# Fitting an antibody to a bacterial Tail Collar domain protein

How does an antibody grip a surface with little charge? This site on a bacterial Tail Collar domain protein combines a helical patch with loops, offering mostly hydrocarbon, neutral polar groups and bare backbone.

Target sequence: MSSDPYIGEIQLFAFDYPPKGWKQCRGQLISIIDNQALYALLGNRYGGNGNTNFALPNLEGAEPLPQMKYYIAVTGIFPPTN

Starting antibody Fv: VH: QVQLQESGPGLVKPSETLSLTCTVSGGSIIGPNYLLGWIRQPPGKGLEWIGSILRGTLYIYNPSLKSRVTISVDTSKNQFSLKMNSMTAADTAVYYCARRDDYDDELEFLRHLFSFEYWGQGTLVTVSS VL: QSALTQPPSVSGAPGQRVAISCTGSSANVRLGFIVHWYQQLPRTAPKLLIYGNSNRASGVPDRFSGSQSGTSASLVITGLQPEDEADYFCQSIQNNSLVQVFGTGTKVTVL

The two are predicted to dock like this:
Amino acid sequence: MSSDPYIGEIQLFAFDYPPKGWKQCRGQLISIIDNQALYALLGNRYGGNGNTNFALPNLEGAEPLPQMKYYIAVTGIFPPTN
Amino acid sequence: QVQLQESGPGLVKPSETLSLTCTVSGGSIIGPNYLLGWIRQPPGKGLEWIGSILRGTLYIYNPSLKSRVTISVDTSKNQFSLKMNSMTAADTAVYYCARRDDYDDELEFLRHLFSFEYWGQGTLVTVSS
Amino acid sequence: QSALTQPPSVSGAPGQRVAISCTGSSANVRLGFIVHWYQQLPRTAPKLLIYGNSNRASGVPDRFSGSQSGTSASLVITGLQPEDEADYFCQSIQNNSLVQVFGTGTKVTVL
């Protein structure tokens, strides 16, 4: 991977710690002010109060193997529109 | 047709606070994907973005102005406002409010991300003693 | 004030092609992934011309086109007409902070 990820890209990784710039998809609430780019793309699609926080997707238990985890990129470049 | 109109004082004394209101007609500012913004233009000069509100919840400000600017929304009056403290002669400018429609389609939303489709006529604010 | 760099002016005769560039001005002010263009006729508010790099806003003639390549964006006017005499501004979004930056502006003169 020679370039930054797309913001909001979801990857399955074979390890149980988030790489820099990624968060595990656990349905957790995260702050809008600290995650402005991701919020611009997702809004409250996966939940949250729509005021100070929003939720990430919850993909816990959807992994093919128990050691693997899904992560979402919270930093990176905006996805292309063409 | 969506229309925007700025209202407020045309003359402000140095060190005082500017307060401007933008009234939107012909379209709602309530929705998950709307964009509202304030932009200014000193006479004979270029455009300077002041701040924006995306989705009614994400407030983003020009870093050089952030310490003295507040943007707010009054959805019951279909209005949004700009408050700018500690005005100086350098703040003399035409002030515009601007808006983008509430796009539900994700591709169109991203293509229009932070674009300003509708602009008010602008209001000249002069800072003079 | 941070701004994207545009040429101060360009000119052309009616029917000719003019191009306006928009580039980053420093390591901290870069051209973002999405660029919008505005036309400002004398003594009027800006008008959205091109959005999302290359999409014409409603009512904008085909002679206006936009493109973005890496660190530079371009607005091209073909078949230049007298009513195209105006100021043109690019706008881009700073990726990490969503800070919005306008270009320095370009005056198009029709000779």

All structures here are computed, and each verdict on binding is a model's judgment of the interface, not a measurement. Numbering runs sequentially along each chain. Antibody residues are marked VH or VL, and unmarked numbered residues are the target's. Each candidate is made from the parent, the best design so far.

## 1. What does VH Leu110 to Thr do?

The leucine grazes the target's Leu41, Pro79 and Thr81. The candidate ranks lower, and with no reliable pose for it, the cause stays open.

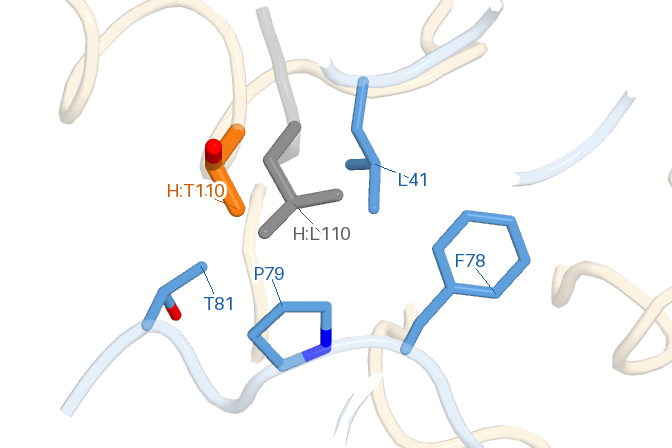
VH Leu110 to Thr, with the old side chain gray, the new one orange, and target residues Leu41, Phe78, Pro79 and Thr81 blue. Each close-up shows one of several predicted models, with close polar atoms joined by dashes; only those that persist from model to model count as bonds in the text.

## 2. How does VH Leu54 to Tyr fare?

This CDR-H2 leucine rests on Ala40 in the helical patch. The swap is predicted to diminish binding. The ring may be too bulky, but there is no dependable pose to check.

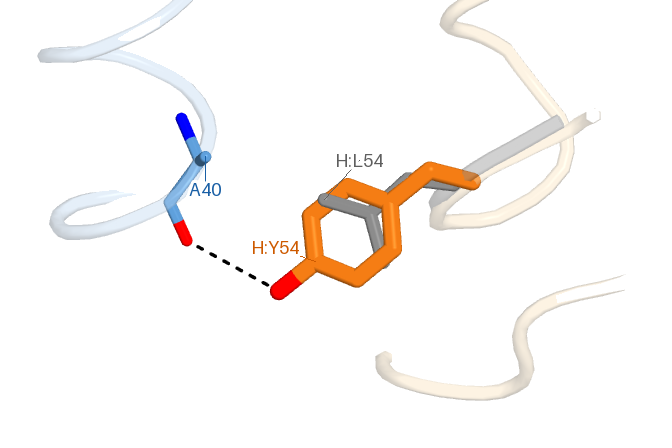
VH Leu54 to Tyr beside Ala40.

## 3. What follows from VL Phe33 to Asn?

The CDR-L1 phenylalanine lies against Phe78. Predicted affinity increases greatly, and this becomes the parent.

Asparagine still touches Phe78 and hydrogen bonds to its backbone, as VL Asn95 now does too. VL Ile34 gains contact with Phe78 and VH Leu110 with Pro79, while VH Arg55 loses its bond to the Leu41 backbone. The amide probably suits this loop by pairing with backbone that a phenyl ring cannot satisfy.

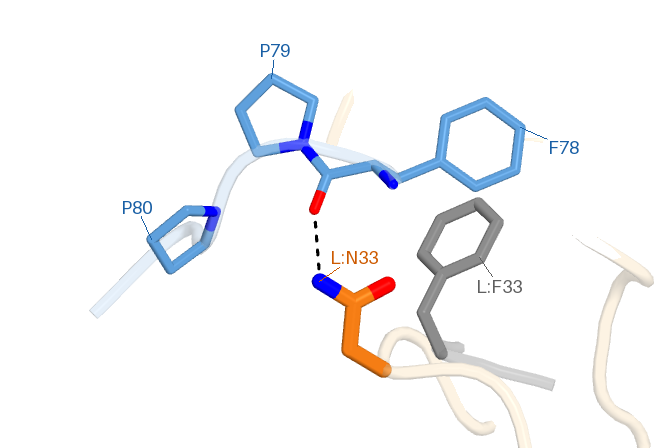
VL Phe33 to Asn with Phe78, Pro79 and Pro80.

## 4. Does VL Val99 to Ile matter?

This CDR-L3 valine has no lasting target contact. The ranking is essentially unchanged, so the parent stays. Isoleucine makes no steady contact either, which likely explains the tie.

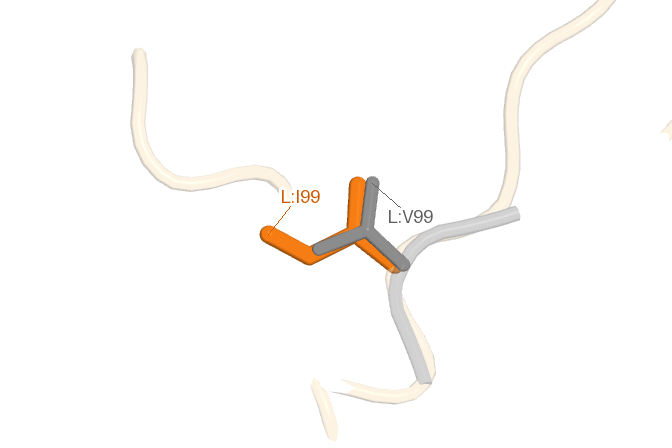
VL Val99 to Ile, with no target residue near enough to draw.

## 5. What about VL Asn95 to Asp?

The CDR-L3 asparagine touches Ile77 and Phe78 and bonds to the latter's backbone. Predicted binding holds about level, and the swap is not kept.

Aspartate retains the bond and the Ile77 contact, suggesting that either side chain can supply the accepting oxygen. VL Asn33 gains Pro80, while CDR-H3 loses contacts with Pro79 and Thr81.

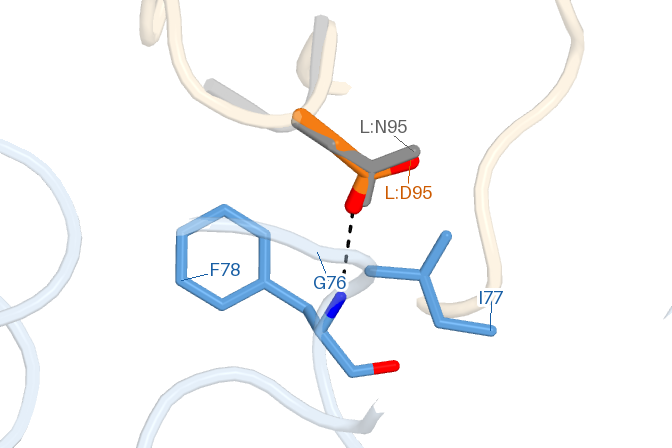
VL Asn95 to Asp near Gly76, Ile77 and Phe78.

## 6. What do VH Glu106 to Phe and VH Leu110 to Val do together?

In CDR-H3, the glutamate forms a salt bridge with Arg45, and the leucine meets Pro79 and Thr81. The modelled interface improves, and both swaps carry forward.

Phenylalanine settles on Leu41 and valine keeps Thr81. VL Leu98 gains Ala40 and VL Asn33 shifts its packing from Phe78 to Pro80, though VH Thr57 and VH Arg111 each lose an interaction. Covering a hydrophobic patch may outweigh the salt bridge, but neither swap can be credited alone.

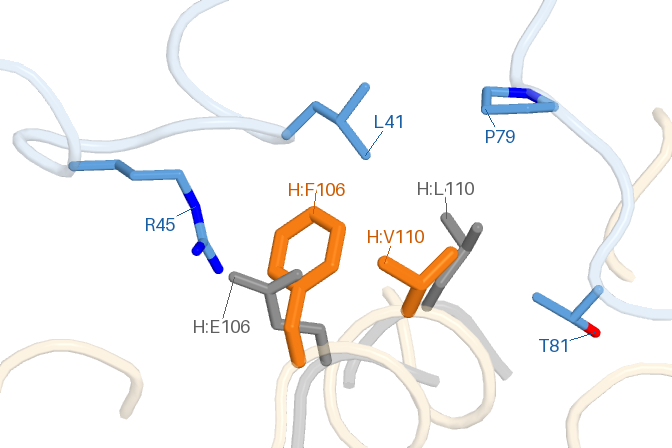
VH Glu106 to Phe and VH Leu110 to Val among Leu41, Arg45, Pro79 and Thr81.

## 7. How does VH Tyr59 to Phe fare?

This CDR-H2 tyrosine only brushes Gln36. The candidate ranks about even with the parent, which stays. Phenylalanine brushes Gln36 too, so the hydroxyl seems to contribute little.

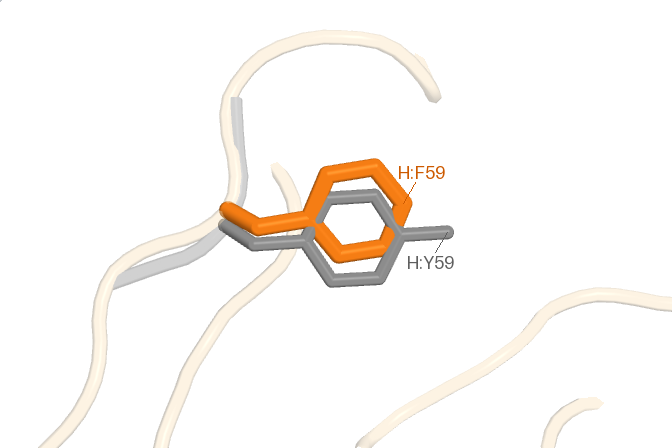
VH Tyr59 to Phe, with no target residue within drawing range.

## 8. Does VL Leu98 to Ile matter?

The leucine spans helix and loop, touching Gln36, Ala37, Ala40 and Phe78. Predicted affinity decreases.

Isoleucine reaches only Gln36 and Ala37. VL Asn95 stops packing against Phe78, and VL Asn96 shifts from Thr75 toward Gly76. Branching closer to the backbone probably spoils the bridging fit.

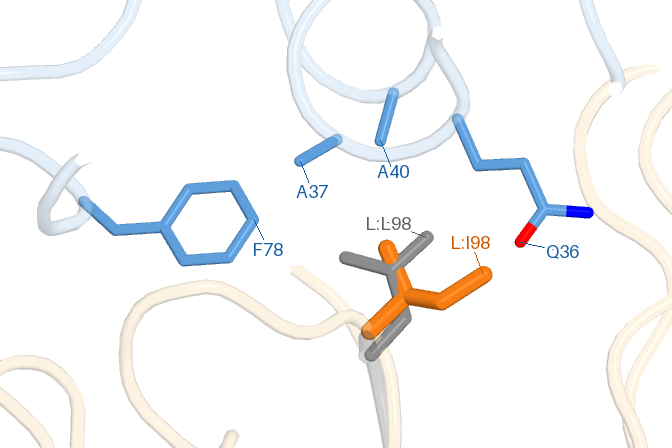
VL Leu98 to Ile with Gln36, Ala37, Ala40 and Phe78.

## 9. What does VL Asn96 to Thr do?

This asparagine leans on Thr75 and hydrogen bonds to the Gly76 backbone. The modelled interface deteriorates. Threonine keeps both interactions, and only the VL Asn33 contact with Pro80 disappears, so the contacts explain little.

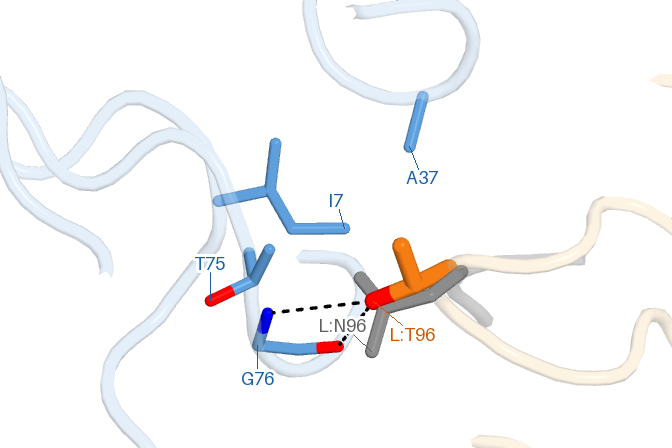
VL Asn96 to Thr near Ile7, Ala37, Thr75 and Gly76.

## 10. What comes of VL Asn33 to Pro?

The asparagine bonds to the Phe78 backbone and touches Pro80. This candidate ranks lower. Proline packs against Phe78 but has no polar side chain, so the missing hydrogen bond is the likely cost.

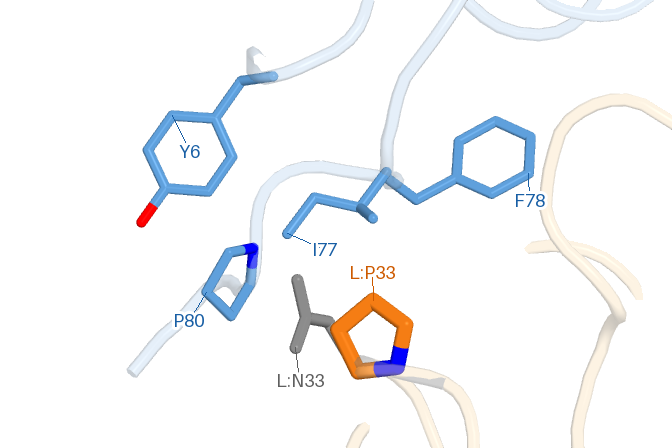
VL Asn33 to Pro with Tyr6, Ile77, Phe78 and Pro80.

## 11. How do VH Phe106 to Leu and VH Leu107 to Asn fare?

The phenylalanine covers Leu41, and its neighbor touches Thr81. Together the swaps are predicted to diminish binding sharply.

The new leucine meets Arg45 instead, and the asparagine finds no stable partner. A new bond from the VL Gly52 backbone to Thr81 does not compensate. Either lost packing contact could be responsible.

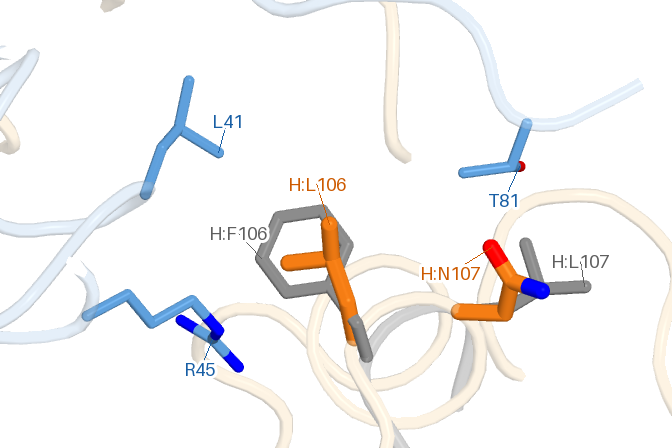
VH Phe106 to Leu and VH Leu107 to Asn near Leu41, Arg45 and Thr81.

## 12. What about VH Phe106 to Tyr with VL Asn95 to Pro?

The phenylalanine sits on Leu41, while the asparagine touches Ile77 and Phe78 and bonds to the Phe78 backbone. Predicted affinity decreases.

Tyrosine keeps Leu41 and adds a bond to its backbone. Proline keeps the packing but loses the hydrogen bond. That loss is a plausible cause, though contacts also shift elsewhere and neither swap is isolated.

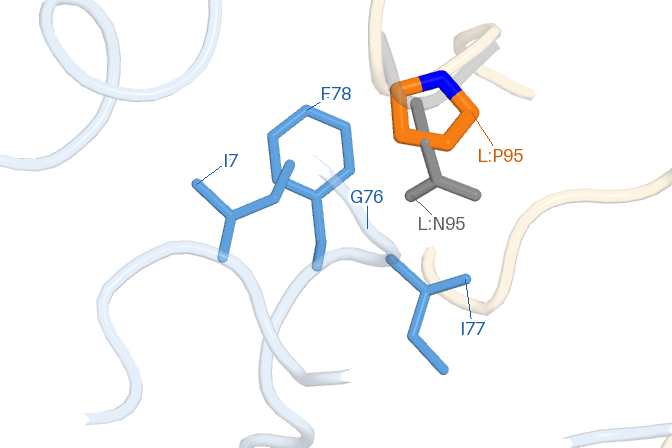
VL Asn95 to Pro with Ile7, Gly76, Ile77 and Phe78.

## 13. What follows from VL Asn95 to Met with VL Leu98 to Ser?

The asparagine holds Ile77 and Phe78, and the leucine links Phe78 to the helix. The modelled interface deteriorates severely.

Methionine touches Asp4 and Ile77 without the bond to Phe78, and serine only skims the leucine's former partners. Loosening two holds on Phe78 probably contributes, in unknown shares.

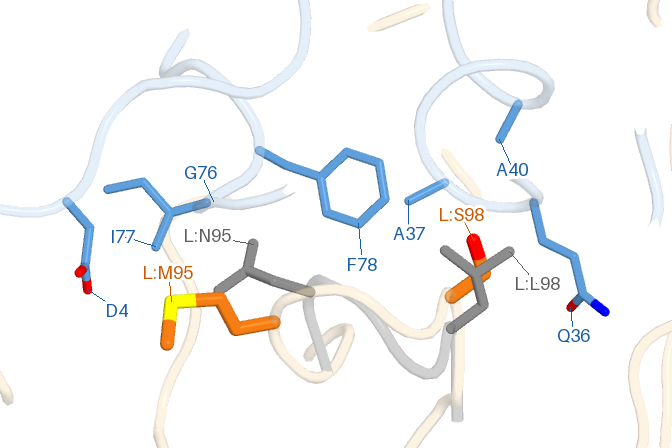
VL Asn95 to Met and VL Leu98 to Ser among Asp4, Gln36, Ala37, Ala40, Gly76, Ile77 and Phe78.

## 14. What do VH Phe114 to Val and VL Asn96 to Tyr do together?

The CDR-H3 phenylalanine rests on Ala40, and the asparagine engages Thr75 and Gly76. The pair ranks far lower.

Valine loses Ala40, perhaps because it is too short. Tyrosine bonds to Asp4 and contacts Thr75 and Gly76, while VL Asn95 loses its packing against Phe78. This candidate alone cannot separate the two effects.

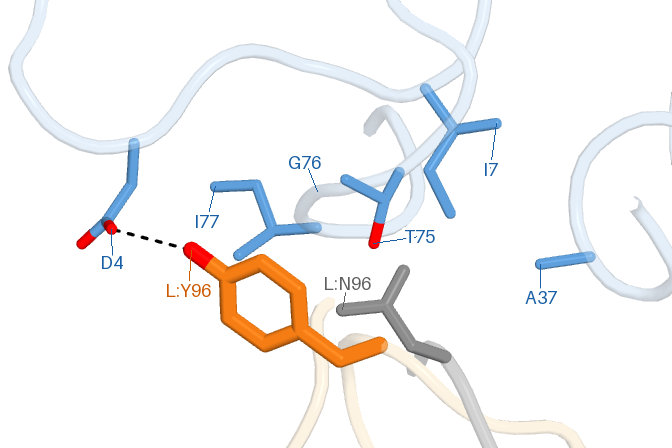
VL Asn96 to Tyr with Asp4, Ile7, Ala37, Thr75, Gly76 and Ile77.

## 15. How does VL Asn96 to Ile fare?

The parent's amide touches Thr75 and bonds to the Gly76 backbone. The swap is predicted to diminish binding. Isoleucine gives up both, merely grazing Ala37, and VL Asn33 loses Pro80. A branched hydrocarbon appears ill suited to this stretch of loop.

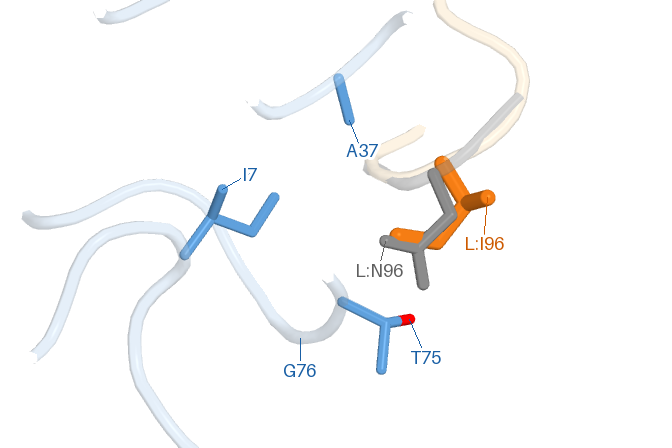
VL Asn96 to Ile near Ile7, Ala37, Thr75 and Gly76.

## 16. What does VL Asn96 to Tyr do alone?

Again the asparagine starts against Thr75 and Gly76. The candidate ranks lower.

Tyrosine bonds to Asp4, pairs backbone to backbone with Gly76 and touches Ile77, but VL Asn95 loses both its packing and its bond with Phe78. The ring seems to gain contacts at its neighbor's expense. The steeper fall in candidate 14 suggests that VH Phe114 to Val has its own cost.

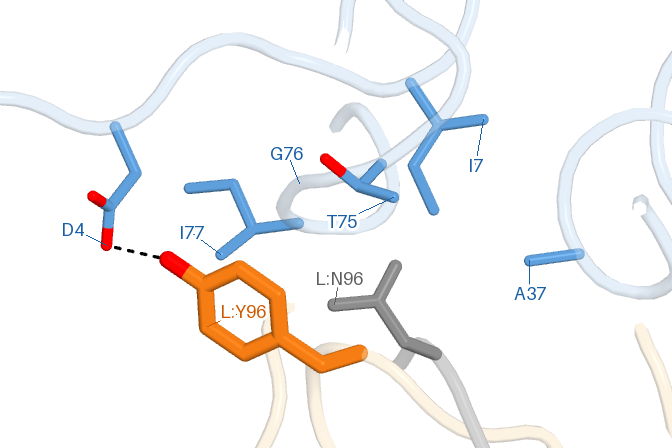
VL Asn96 to Tyr among Asp4, Ile7, Ala37, Thr75, Gly76 and Ile77.

## 17. What comes of VH Phe106 to Val?

The ring lies on Leu41. Predicted affinity decreases steeply. Valine leaves Leu41 and scarcely reaches Arg45, implying that hydrophobicity without reach is not enough here.

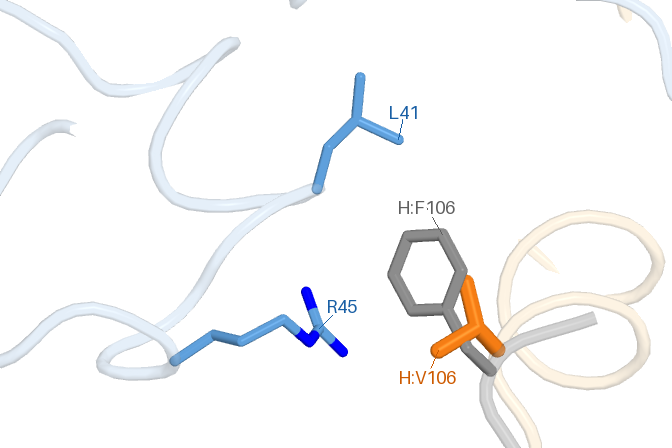
VH Phe106 to Val beside Leu41 and Arg45.

## 18. What about VH Phe109 to Tyr?

This CDR-H3 ring makes only glancing contact with Ala40 and Leu41. The swap is predicted to boost binding and is kept.

Tyrosine hydrogen bonds to the Ala40 backbone, although VH Leu58 loses contact with that residue. The ring probably already sits where an added hydroxyl can reach the carbonyl.

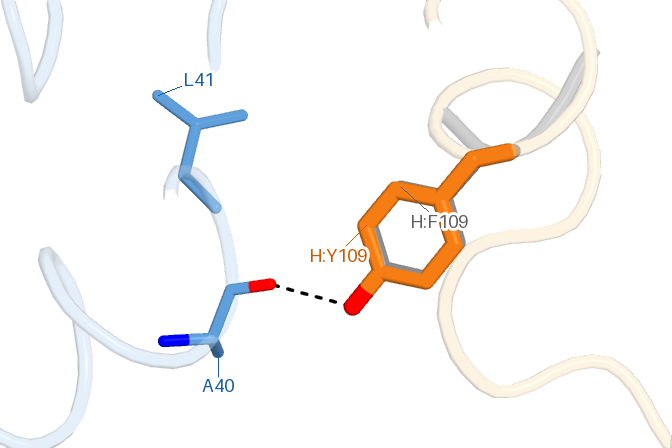
VH Phe109 to Tyr beside Ala40 and Leu41.

## Which design ranks highest?

Candidate 18 does, ranking far above the start with a confidently predicted interface. It carries VL Phe33 to Asn, VH Glu106 to Phe, VH Leu110 to Val and VH Phe109 to Tyr.

Final sequences: VH: QVQLQESGPGLVKPSETLSLTCTVSGGSIIGPNYLLGWIRQPPGKGLEWIGSILRGTLYIYNPSLKSRVTISVDTSKNQFSLKMNSMTAADTAVYYCARRDDYDDFLEYVRHLFSFEYWGQGTLVTVSS VL: QSALTQPPSVSGAPGQRVAISCTGSSANVRLGNIVHWYQQLPRTAPKLLIYGNSNRASGVPDRFSGSQSGTSASLVITGLQPEDEADYFCQSIQNNSLVQVFGTGTKVTVL

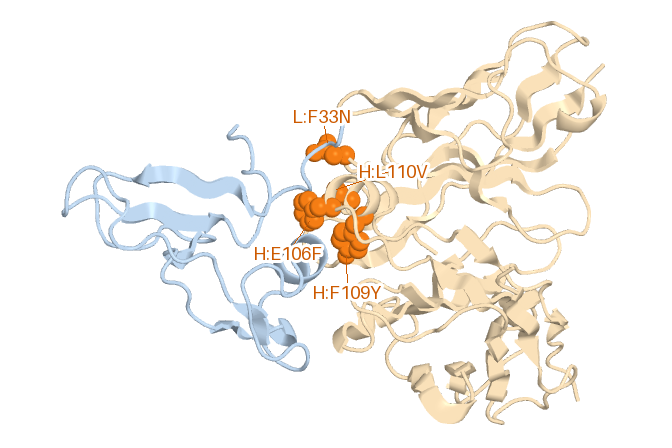
The whole final complex, with the target pale blue, the antibody pale orange and side chains that differ from the start as orange spheres.

## What does this target want from a binder?

Along the target's C-terminal loop, the predictions favor small polar side chains that bond to backbone: VL Asn33 and VL Asn95 at Phe78, and VL Asn96 at Gly76. Aspartate does about as well at VL 95. On the helix, VH Tyr109 and VH Arg55 supply further backbone bonds.

They also favor hydrophobic side chains with suitable reach: VH Phe106 over Leu41, VL Leu98 between the helix and Phe78, and VH Leu54 and VH Phe114 on Ala40. VH Leu107 and VH Val110 lie against Thr81.

They disfavor shrinking the rings at VH 106 or VH 114, enlarging VH Leu54, reshaping VL Leu98, and trading the VL asparagines for bulky or nonpolar residues. Extra contacts are not expected to help when they displace an existing hold on Phe78.